Mutations in a minibinder against a DUF961 domain-containing protein

The target was a DUF961 domain-containing protein from Bacillota, possibly a single domain of it.

Target sequence: MKITDLIIDPKSLGSKLWLVEVSPAYEYQNNRRTDTVLGYRYTVALPEKCLEKVNVRIDGEKRMDTPDGYAEVRFDGLEVFIYWSQGQPQVGARAAGVHLVNPKA

Starting binder sequence: SSNFHMLPPVTQMMIILRMLEMSRREFLAEPDDRGRRRRLREVYDYARRLYRRFRREVRPYAALIERTIREAERALYGQ

The predicted pose of the binder on its target:
Amino acid sequence: MKITDLIIDPKSLGSKLWLVEVSPAYEYQNNRRTDTVLGYRYTVALPEKCLEKVNVRIDGEKRMDTPDGYAEVRFDGLEVFIYWSQGQPQVGARAAGVHLVNPKA
Amino acid sequence: SSNFHMLPPVTQMMIILRMLEMSRREFLAEPDDRGRRRRLREVYDYARRLYRRFRREVRPYAALIERTIREAERALYGQ
Repeated sequence: MKITDLIIDPKSLGSKLWLVEVSPAYEYQNNRRTDTVLGYRYTVALPEKCLEKVNVRIDGEKRMDTPDGYAEVRFDGLEVFIYWSQGQPQVGARAAGVHLVNPKA
Repeated sequence: SSNFHMLPPVTQMMIILRMLEMSRREFLAEPDDRGRRRRLREVYDYARRLYRRFRREVRPYAALIERTIREAERALYGQ
């Protein structure tokens, strides 16, 4: 089952996404991490889902830094997919961009 | 850990049924691929457990669920 095999409605994660961390996503070769950064993972907490966390992958340059505490965000082209790993369904996500929902005025 | 379990029962079941249909298709397209067979078996086993757990919640879809599970069973075991 490949990452595009089962895409689900992103609204299934709830209406609010709270960014808590931004971290690099490295290239792997022969099961080893290289120093090449392919993009960044945006770890969002889901307040409508008991604060469970989902990592959203955006390839390319870093779009924003890890906030102090959390920041409400929205993603451009958010795709949420279910993939199979270690005998269980897992939630993955990718997007084309990310923006603060309500920047401090 | 997985936040799949936080989805509503009907949502979980329908997602797993789709995975089961896709896994069955992939296995049938390349039946000698042991990885595809193993994945189909794993999803099949999971679908049966999920159906047993959420039988009441997914009752309106029982015919679809049971048919989909039987199709995967037929692909794996010839019946």

Every structure and binding outcome described here was computed rather than measured.

1. Leu7, in the binder's N-terminal loop and without lasting target contact, was mutated to Phe. Predicted binding improved greatly, and the mutant became the parent. The ring lay against target Ile8, Ser12 and Val91, while binder Met6 gained target Lys49 and Val91. Phenylalanine probably filled a largely hydrophobic patch that leucine could not reach.

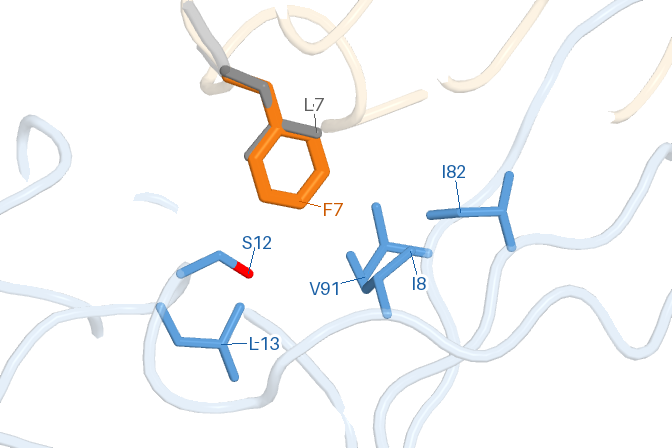
Leu7 to Phe near target Ile8, Ser12 and Val91, with the old side chain gray, the new one orange and target residues blue. In every panel, a dashed line is a polar contact in that particular model; the description keeps to bonds found in a majority of the models.

2. Ser2 to Asn in the loop was paired with Met22 to Gln in helix 1. The serine had hydrogen-bonded to the target's Pro89 backbone, and the methionine had touched target Met1 and Ile3. The pair made for an essentially unchanged binder in the prediction and was not kept. Asn2 bonded to target Gln88 instead, and Gln22 retained only Ile3, perhaps an even trade overall.

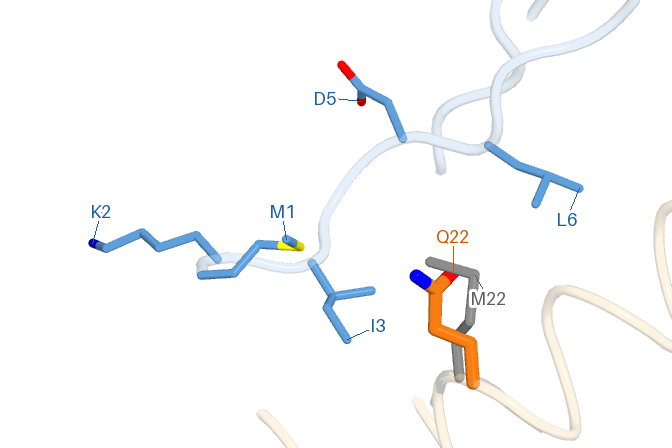
Met22 to Gln near target Met1, Lys2 and Ile3.

3. His5 to Asn and Met6 to Trp altered the loop, where histidine had hydrogen-bonded to target Glu52 and methionine had touched target Leu46, Lys49, Glu52 and Val91. For this mutant, computed affinity declined, and the parent stayed. Asn5 held no contact, while Trp6 traded target Val91 for Leu13. The lost bond or the bulky indole could have been responsible.

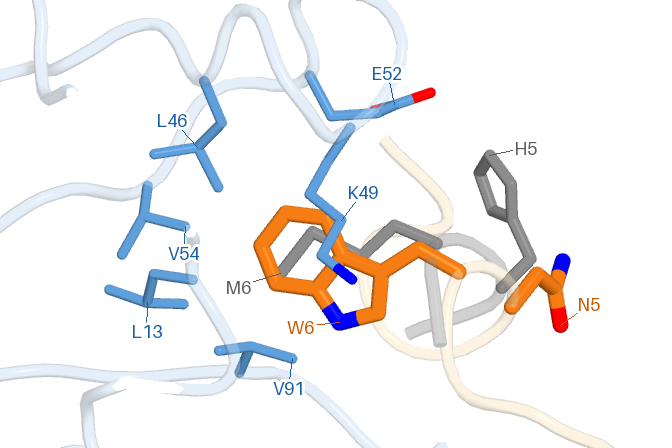
Met6 to Trp and His5 to Asn near target Leu13, Leu46 and Glu52.

4. Loop residue Pro8, which only grazed target Lys49, was mutated to Val. Predicted binding worsened sharply, and the mutant could not be placed reliably on the target. So faint a contact did not explain the loss; proline's rigid backbone may have held the neighbouring Phe7 in position.

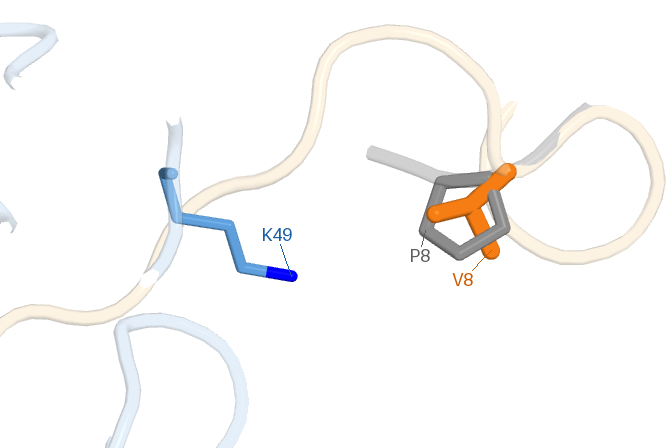
Pro8 to Val, overlaid on the parent's pose, near target Lys49.

5. Arg18 to Val and Met22 to Glu changed helix 1, where arginine had touched target Leu6 and methionine target Met1 and Ile3. Together they made for a better predicted binder, which became the parent. Val18 met target Met1, Ile3 and Leu6, and Glu22 lay against target Lys2. Binder Arg25 also bonded to the target's Met1 backbone, and binder Met6 reached target Leu13. A nonpolar side chain among hydrophobic neighbours and an acid beside a lysine could both have helped.

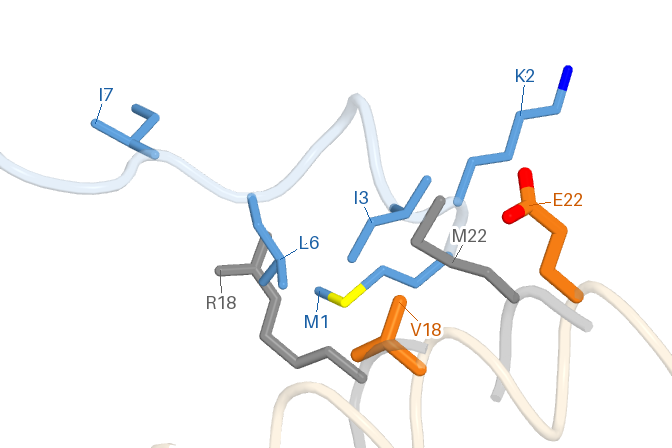
Arg18 to Val and Met22 to Glu near target Met1, Lys2, Ile3 and Leu6.

6. His5 to Ala accompanied Met6 to Ile in the loop. The histidine now had no stable contact, while the methionine touched target Leu13, Leu46, Lys49, Glu52 and Val91. Modelled affinity improved, and both mutations were carried forward. Ala5 stayed free, and Ile6 kept all those partners except Leu13. The contacts did not explain the gain, though the less flexible isoleucine may have steadied the loop.

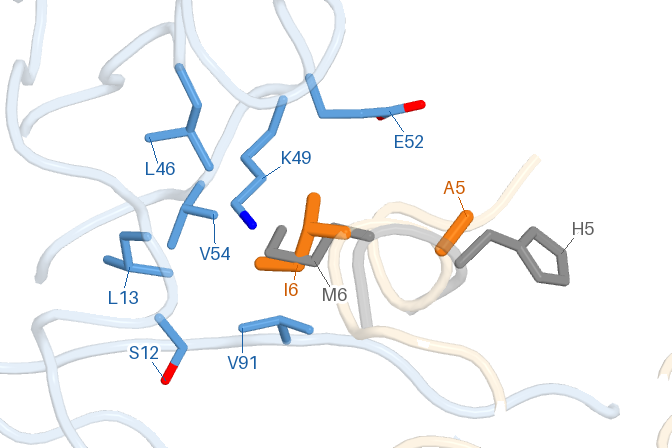
Met6 to Ile and His5 to Ala near target Leu46, Lys49, Glu52 and Val91.

7. Arg36, in helix 2 and without a regular target partner, was mutated to Leu. Predicted binding was about steady, and the parent was retained. Leucine found no partner either, suggesting that the position lay outside the interface.

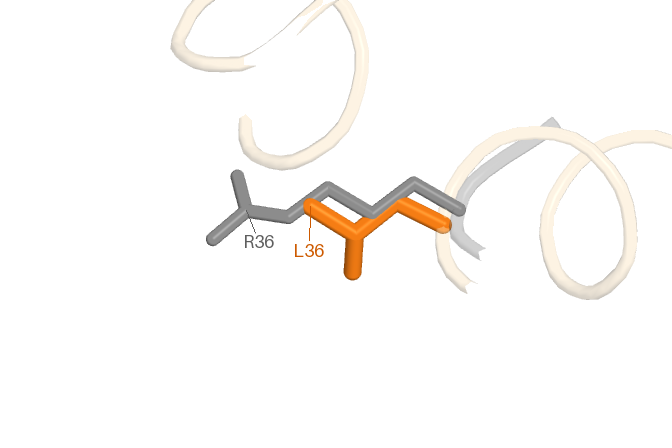
Arg36 to Leu, with no target residue near enough to draw.

8. Phe7 to Arg was combined with Val18 to Ala. The loop phenylalanine had touched target Ile8, Ser12, Ile82 and Val91, and the helical valine target Met1 and Ile3. The pair made for a far worse predicted binder, with no dependable bound arrangement. A charge in the hydrophobic patch was a plausible cause, but shortening residue 18 may have contributed.

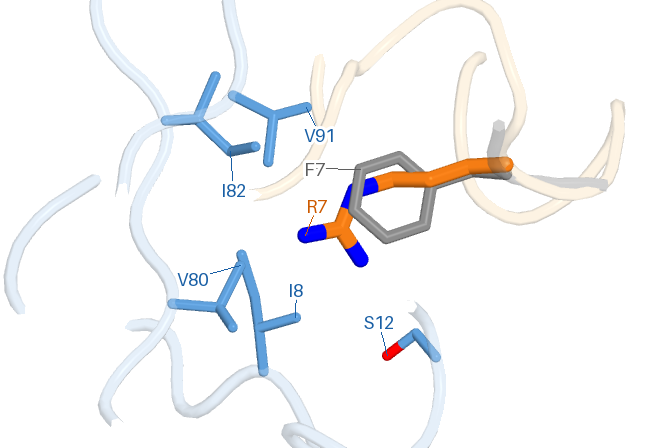
Phe7 to Arg, overlaid on the parent's pose, near target Ile8, Ile82 and Val91.

9. Glu22 to Gln came with Arg39 to Gln in helix 2. The glutamate had touched target Lys2 and hydrogen-bonded to the Ile3 backbone; the arginine had rested on target Trp84. Computed affinity held roughly steady, and neither mutation was kept. The glutamines preserved these contacts, so neither charge appeared essential.

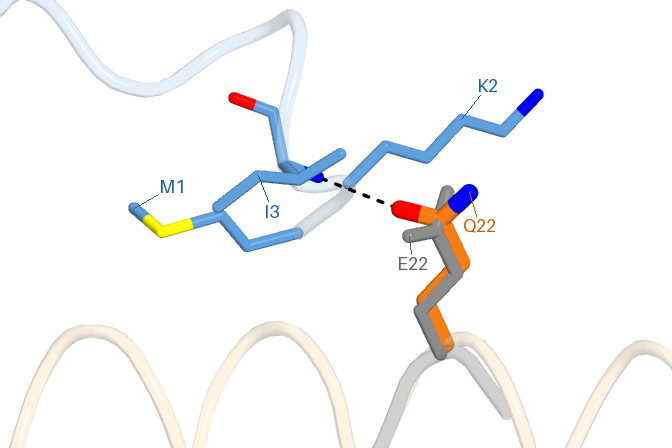
Glu22 to Gln near target Met1, Lys2 and Ile3.

10. Glu22 to Met restored the starting residue where glutamate had engaged target Lys2 and the Ile3 backbone. Predicted binding worsened. Methionine touched target Met1, Lys2 and Ile3 but lacked the hydrogen bond, which apparently mattered more than nonpolar contact. Consistently, glutamine had matched methionine when it lacked the bond (mutant 2) and glutamate when it formed it (mutant 9), although both were double mutants.

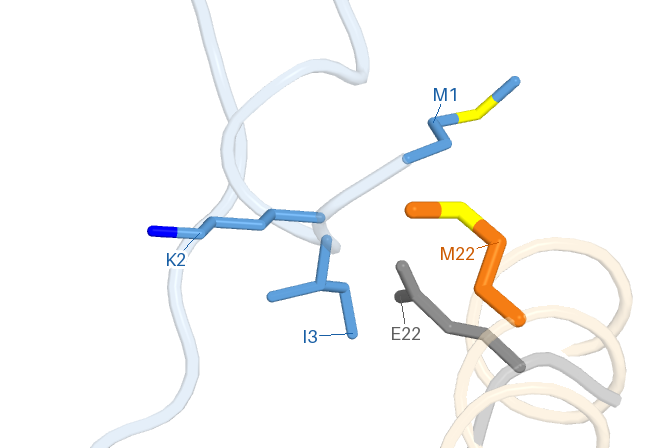
Glu22 to Met near target Met1, Lys2 and Ile3.

11. Phe4 to Ile was paired with Glu22 to Val. The loop phenylalanine had lain against target Ile82 and Pro89, and the glutamate had engaged target Lys2 and Ile3. The result was a far worse binder in the prediction. Ile4 kept its partners and added a backbone hydrogen bond to Pro89, but Val22 lost contact. Binder Asn3 lost its bonds to the target backbone and binder Ile6 left target Leu46, although helix 1 gained target Ile8 and Tyr83. A shifted loop, the missing bond at position 22, or both could have been responsible.

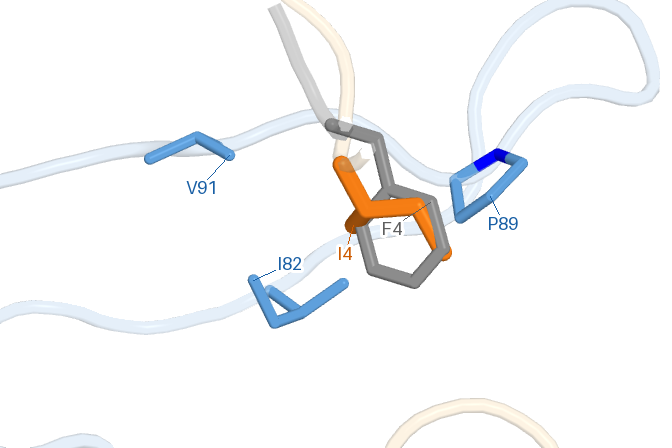
Phe4 to Ile near target Ile82, Pro89 and Val91.

12. Tyr46 in helix 2, which spanned target Trp84 and Pro89, was mutated to Ile. Expected affinity declined. Isoleucine reached only Trp84, and binder Met19 lost target Ile82. The shorter, branched side chain seemed unable to bridge the two target rings.

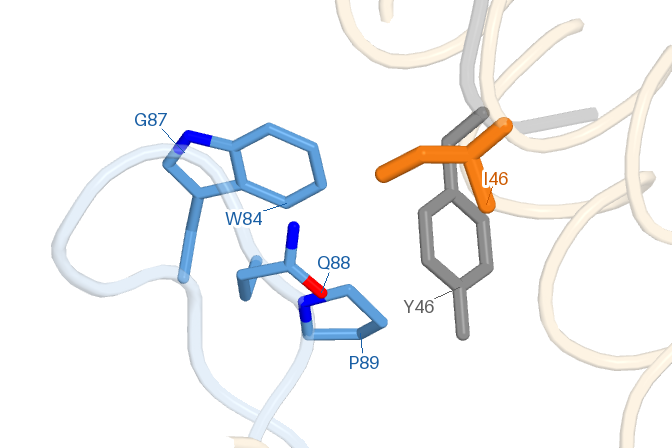
Tyr46 to Ile near target Trp84 and Pro89.

13. Val18 to Ala and Tyr46 to Trp replaced the valine beside target Met1 and Ile3 and the tyrosine beside target Trp84 and Pro89. Predicted binding worsened greatly. Ala18 scarcely reached its partners and Trp46 kept only Pro89, though binder Glu22 added contact with target Ile3. Poorer packing at either site could have accounted for the loss.

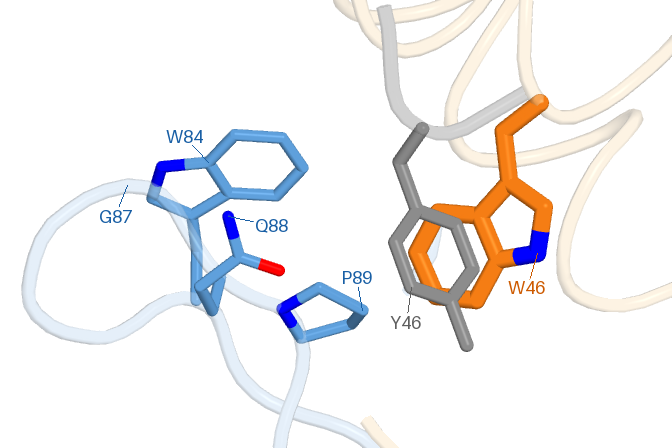
Tyr46 to Trp near target Trp84 and Pro89.

14. Met19 to Trp and Glu22 to Tyr changed helix 1. The methionine had touched target Ile3, Ile82 and Trp84, and the glutamate target Lys2 and the Ile3 backbone. These made for a much worse predicted binder. Trp19 added target Tyr83, and Tyr22 touched Lys2 and Ile3 without the hydrogen bond. That missing bond, or crowding by the large rings, probably outweighed the added contact.

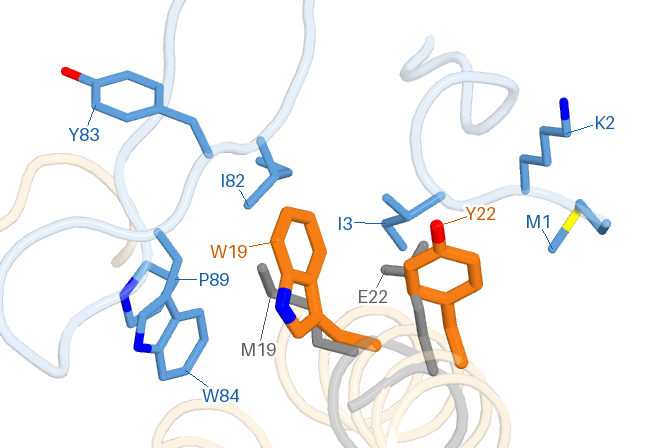
Met19 to Trp and Glu22 to Tyr near target Lys2, Ile3, Ile82 and Trp84.

15. Loop residue Asn3, which touched target Glu52 and Val91 and hydrogen-bonded to the backbone of target Lys53 and Val91, was mutated to Leu. Computed affinity declined. Leucine added target Val54 but could not form those bonds. Despite new nonpolar contacts elsewhere, binder Ser2 lost its bond to target Pro89, and binder Ile6 left target Leu46 and Glu52. The amide had probably pinned the loop to the target's strands.

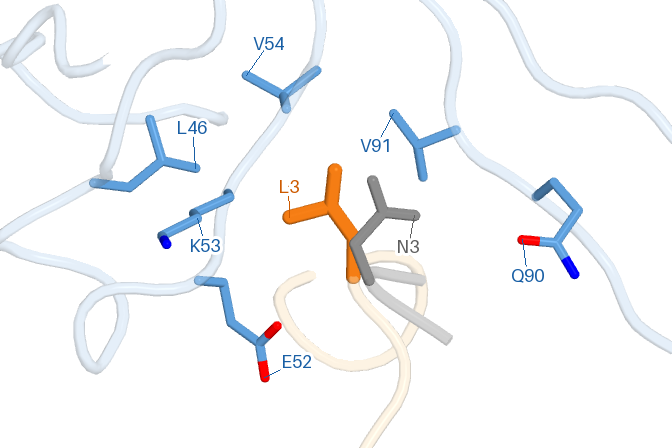
Asn3 to Leu near target Glu52, Lys53, Val54 and Val91.

16. Phe7 to Met replaced the loop ring seated among target Ile8, Ser12, Ile82 and Val91. Predicted binding worsened. Met7 lost both isoleucines, although binder Met19 gained target Tyr83. A slender, flexible chain apparently covered this patch less well than a broad ring.

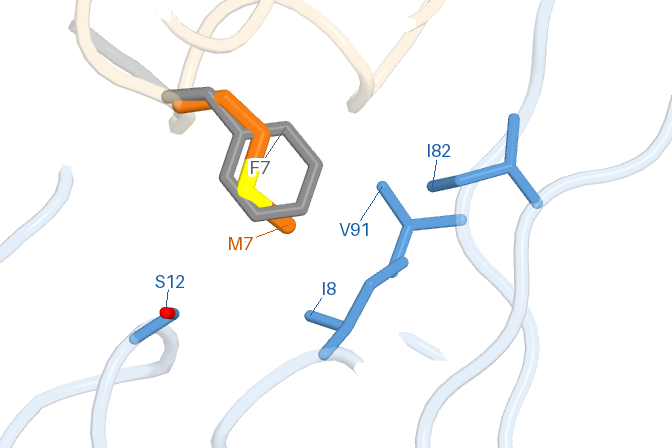
Phe7 to Met near target Ile8, Ser12, Ile82 and Val91.

17. Asn3 to Asp and Glu22 to Asp altered residues bonded to the target backbone, the first at Lys53 and Val91, the second at Ile3. They made for a worse binder in the prediction. Asp3 retained only Val91, and Asp22 hardly reached target Lys2 and Ile3. Binder Ser2 lost its bond to target Pro89, and binder Ile6 left target Val91. Asp3 lacked a side-chain hydrogen-bond donor and may have been repelled by target Glu52, while Asp22 was probably too short.

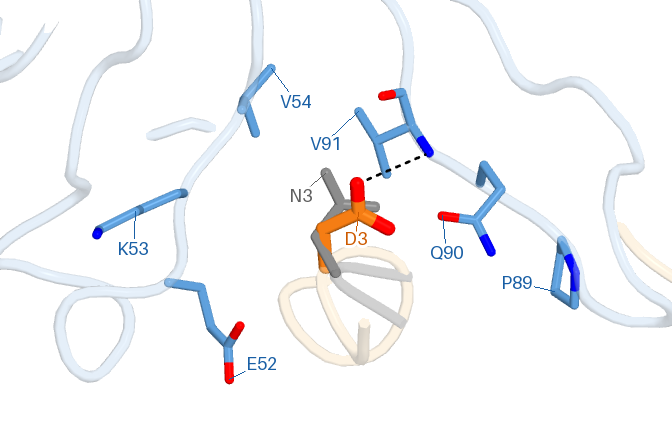
Asn3 to Asp near target Glu52, Lys53 and Val91.

18. Arg25 in helix 1, by now only brushing target Met1, was mutated to Ser. Modelled affinity held about steady, and the parent stayed. Serine made no lasting contact, suggesting that the arginine had contributed little.

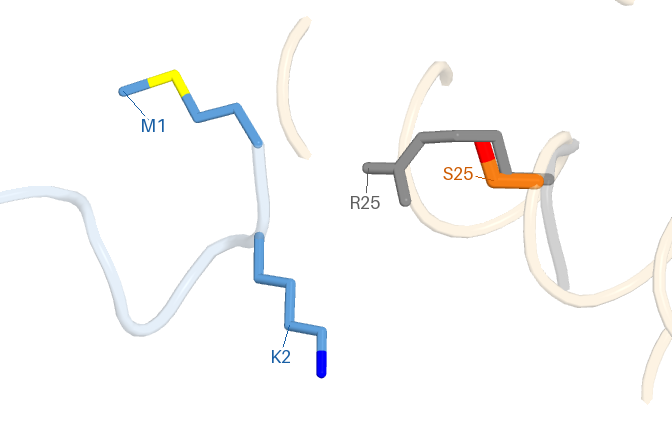
Arg25 to Ser near target Met1 and Lys2.

19. Val18 in helix 1, resting against target Met1 and Ile3, was mutated to Glu. Predicted binding worsened. Glu18 touched target Leu6 instead, as the original arginine had, while binder Glu22 added contact with target Ile3. A charged side chain seemed ill suited to this nonpolar surface.

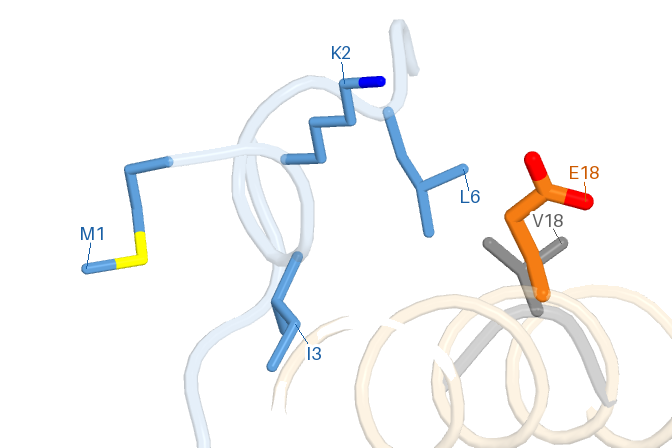
Val18 to Glu near target Met1, Ile3 and Leu6.

The best design was mutant 6, predicted to bind far better than the start and with a confidently modelled interface. It carried His5 to Ala, Met6 to Ile, Leu7 to Phe, Arg18 to Val and Met22 to Glu.

Final binder sequence: SSNFAIFPPVTQMMIILVMLEESRREFLAEPDDRGRRRRLREVYDYARRLYRRFRREVRPYAALIERTIREAERALYGQ

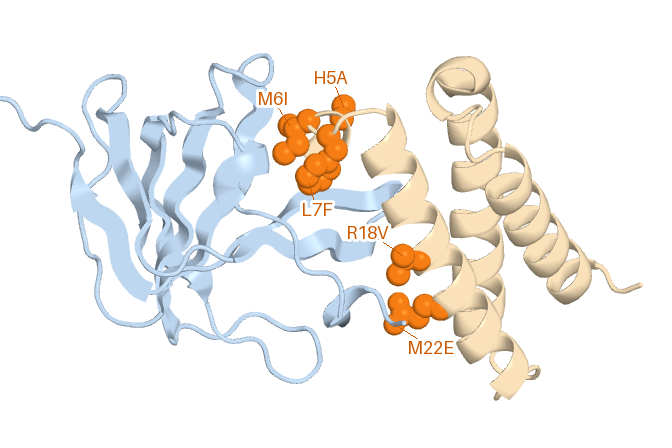
The final complex, with the target pale blue, the binder pale orange and side chains that differ from the start as orange spheres.

In the binder's loop, the predictions favored phenylalanine at position 7 against target Ile8, Ile82 and Val91, an amide at 3 to bond with the target's strands, and proline at 8. Binder Phe4 and Ile6 supplied further nonpolar contact, though neither position was tested alone. In helix 1, they favored a compact hydrophobic residue at 18 and, at 22, a polar one long enough to bond with the target's Ile3 backbone, alongside nonpolar contacts from binder Ile15, Ile16 and Met19. In helix 2, they favored tyrosine at 46 bridging target Trp84 and Pro89, with binder Arg39, Glu42 and Val43 also meeting that tryptophan.

Binder positions 25, 36 and 39 tolerated the substitutions tried. The predictions argued against replacing backbone-bonding side chains with hydrophobic ones, putting charge on the nonpolar patches, and removing the rings at 7, 8 or 46. Tryptophan at 6, 19 or 46 also appeared only in poorer predicted binders, though always beside a second mutation.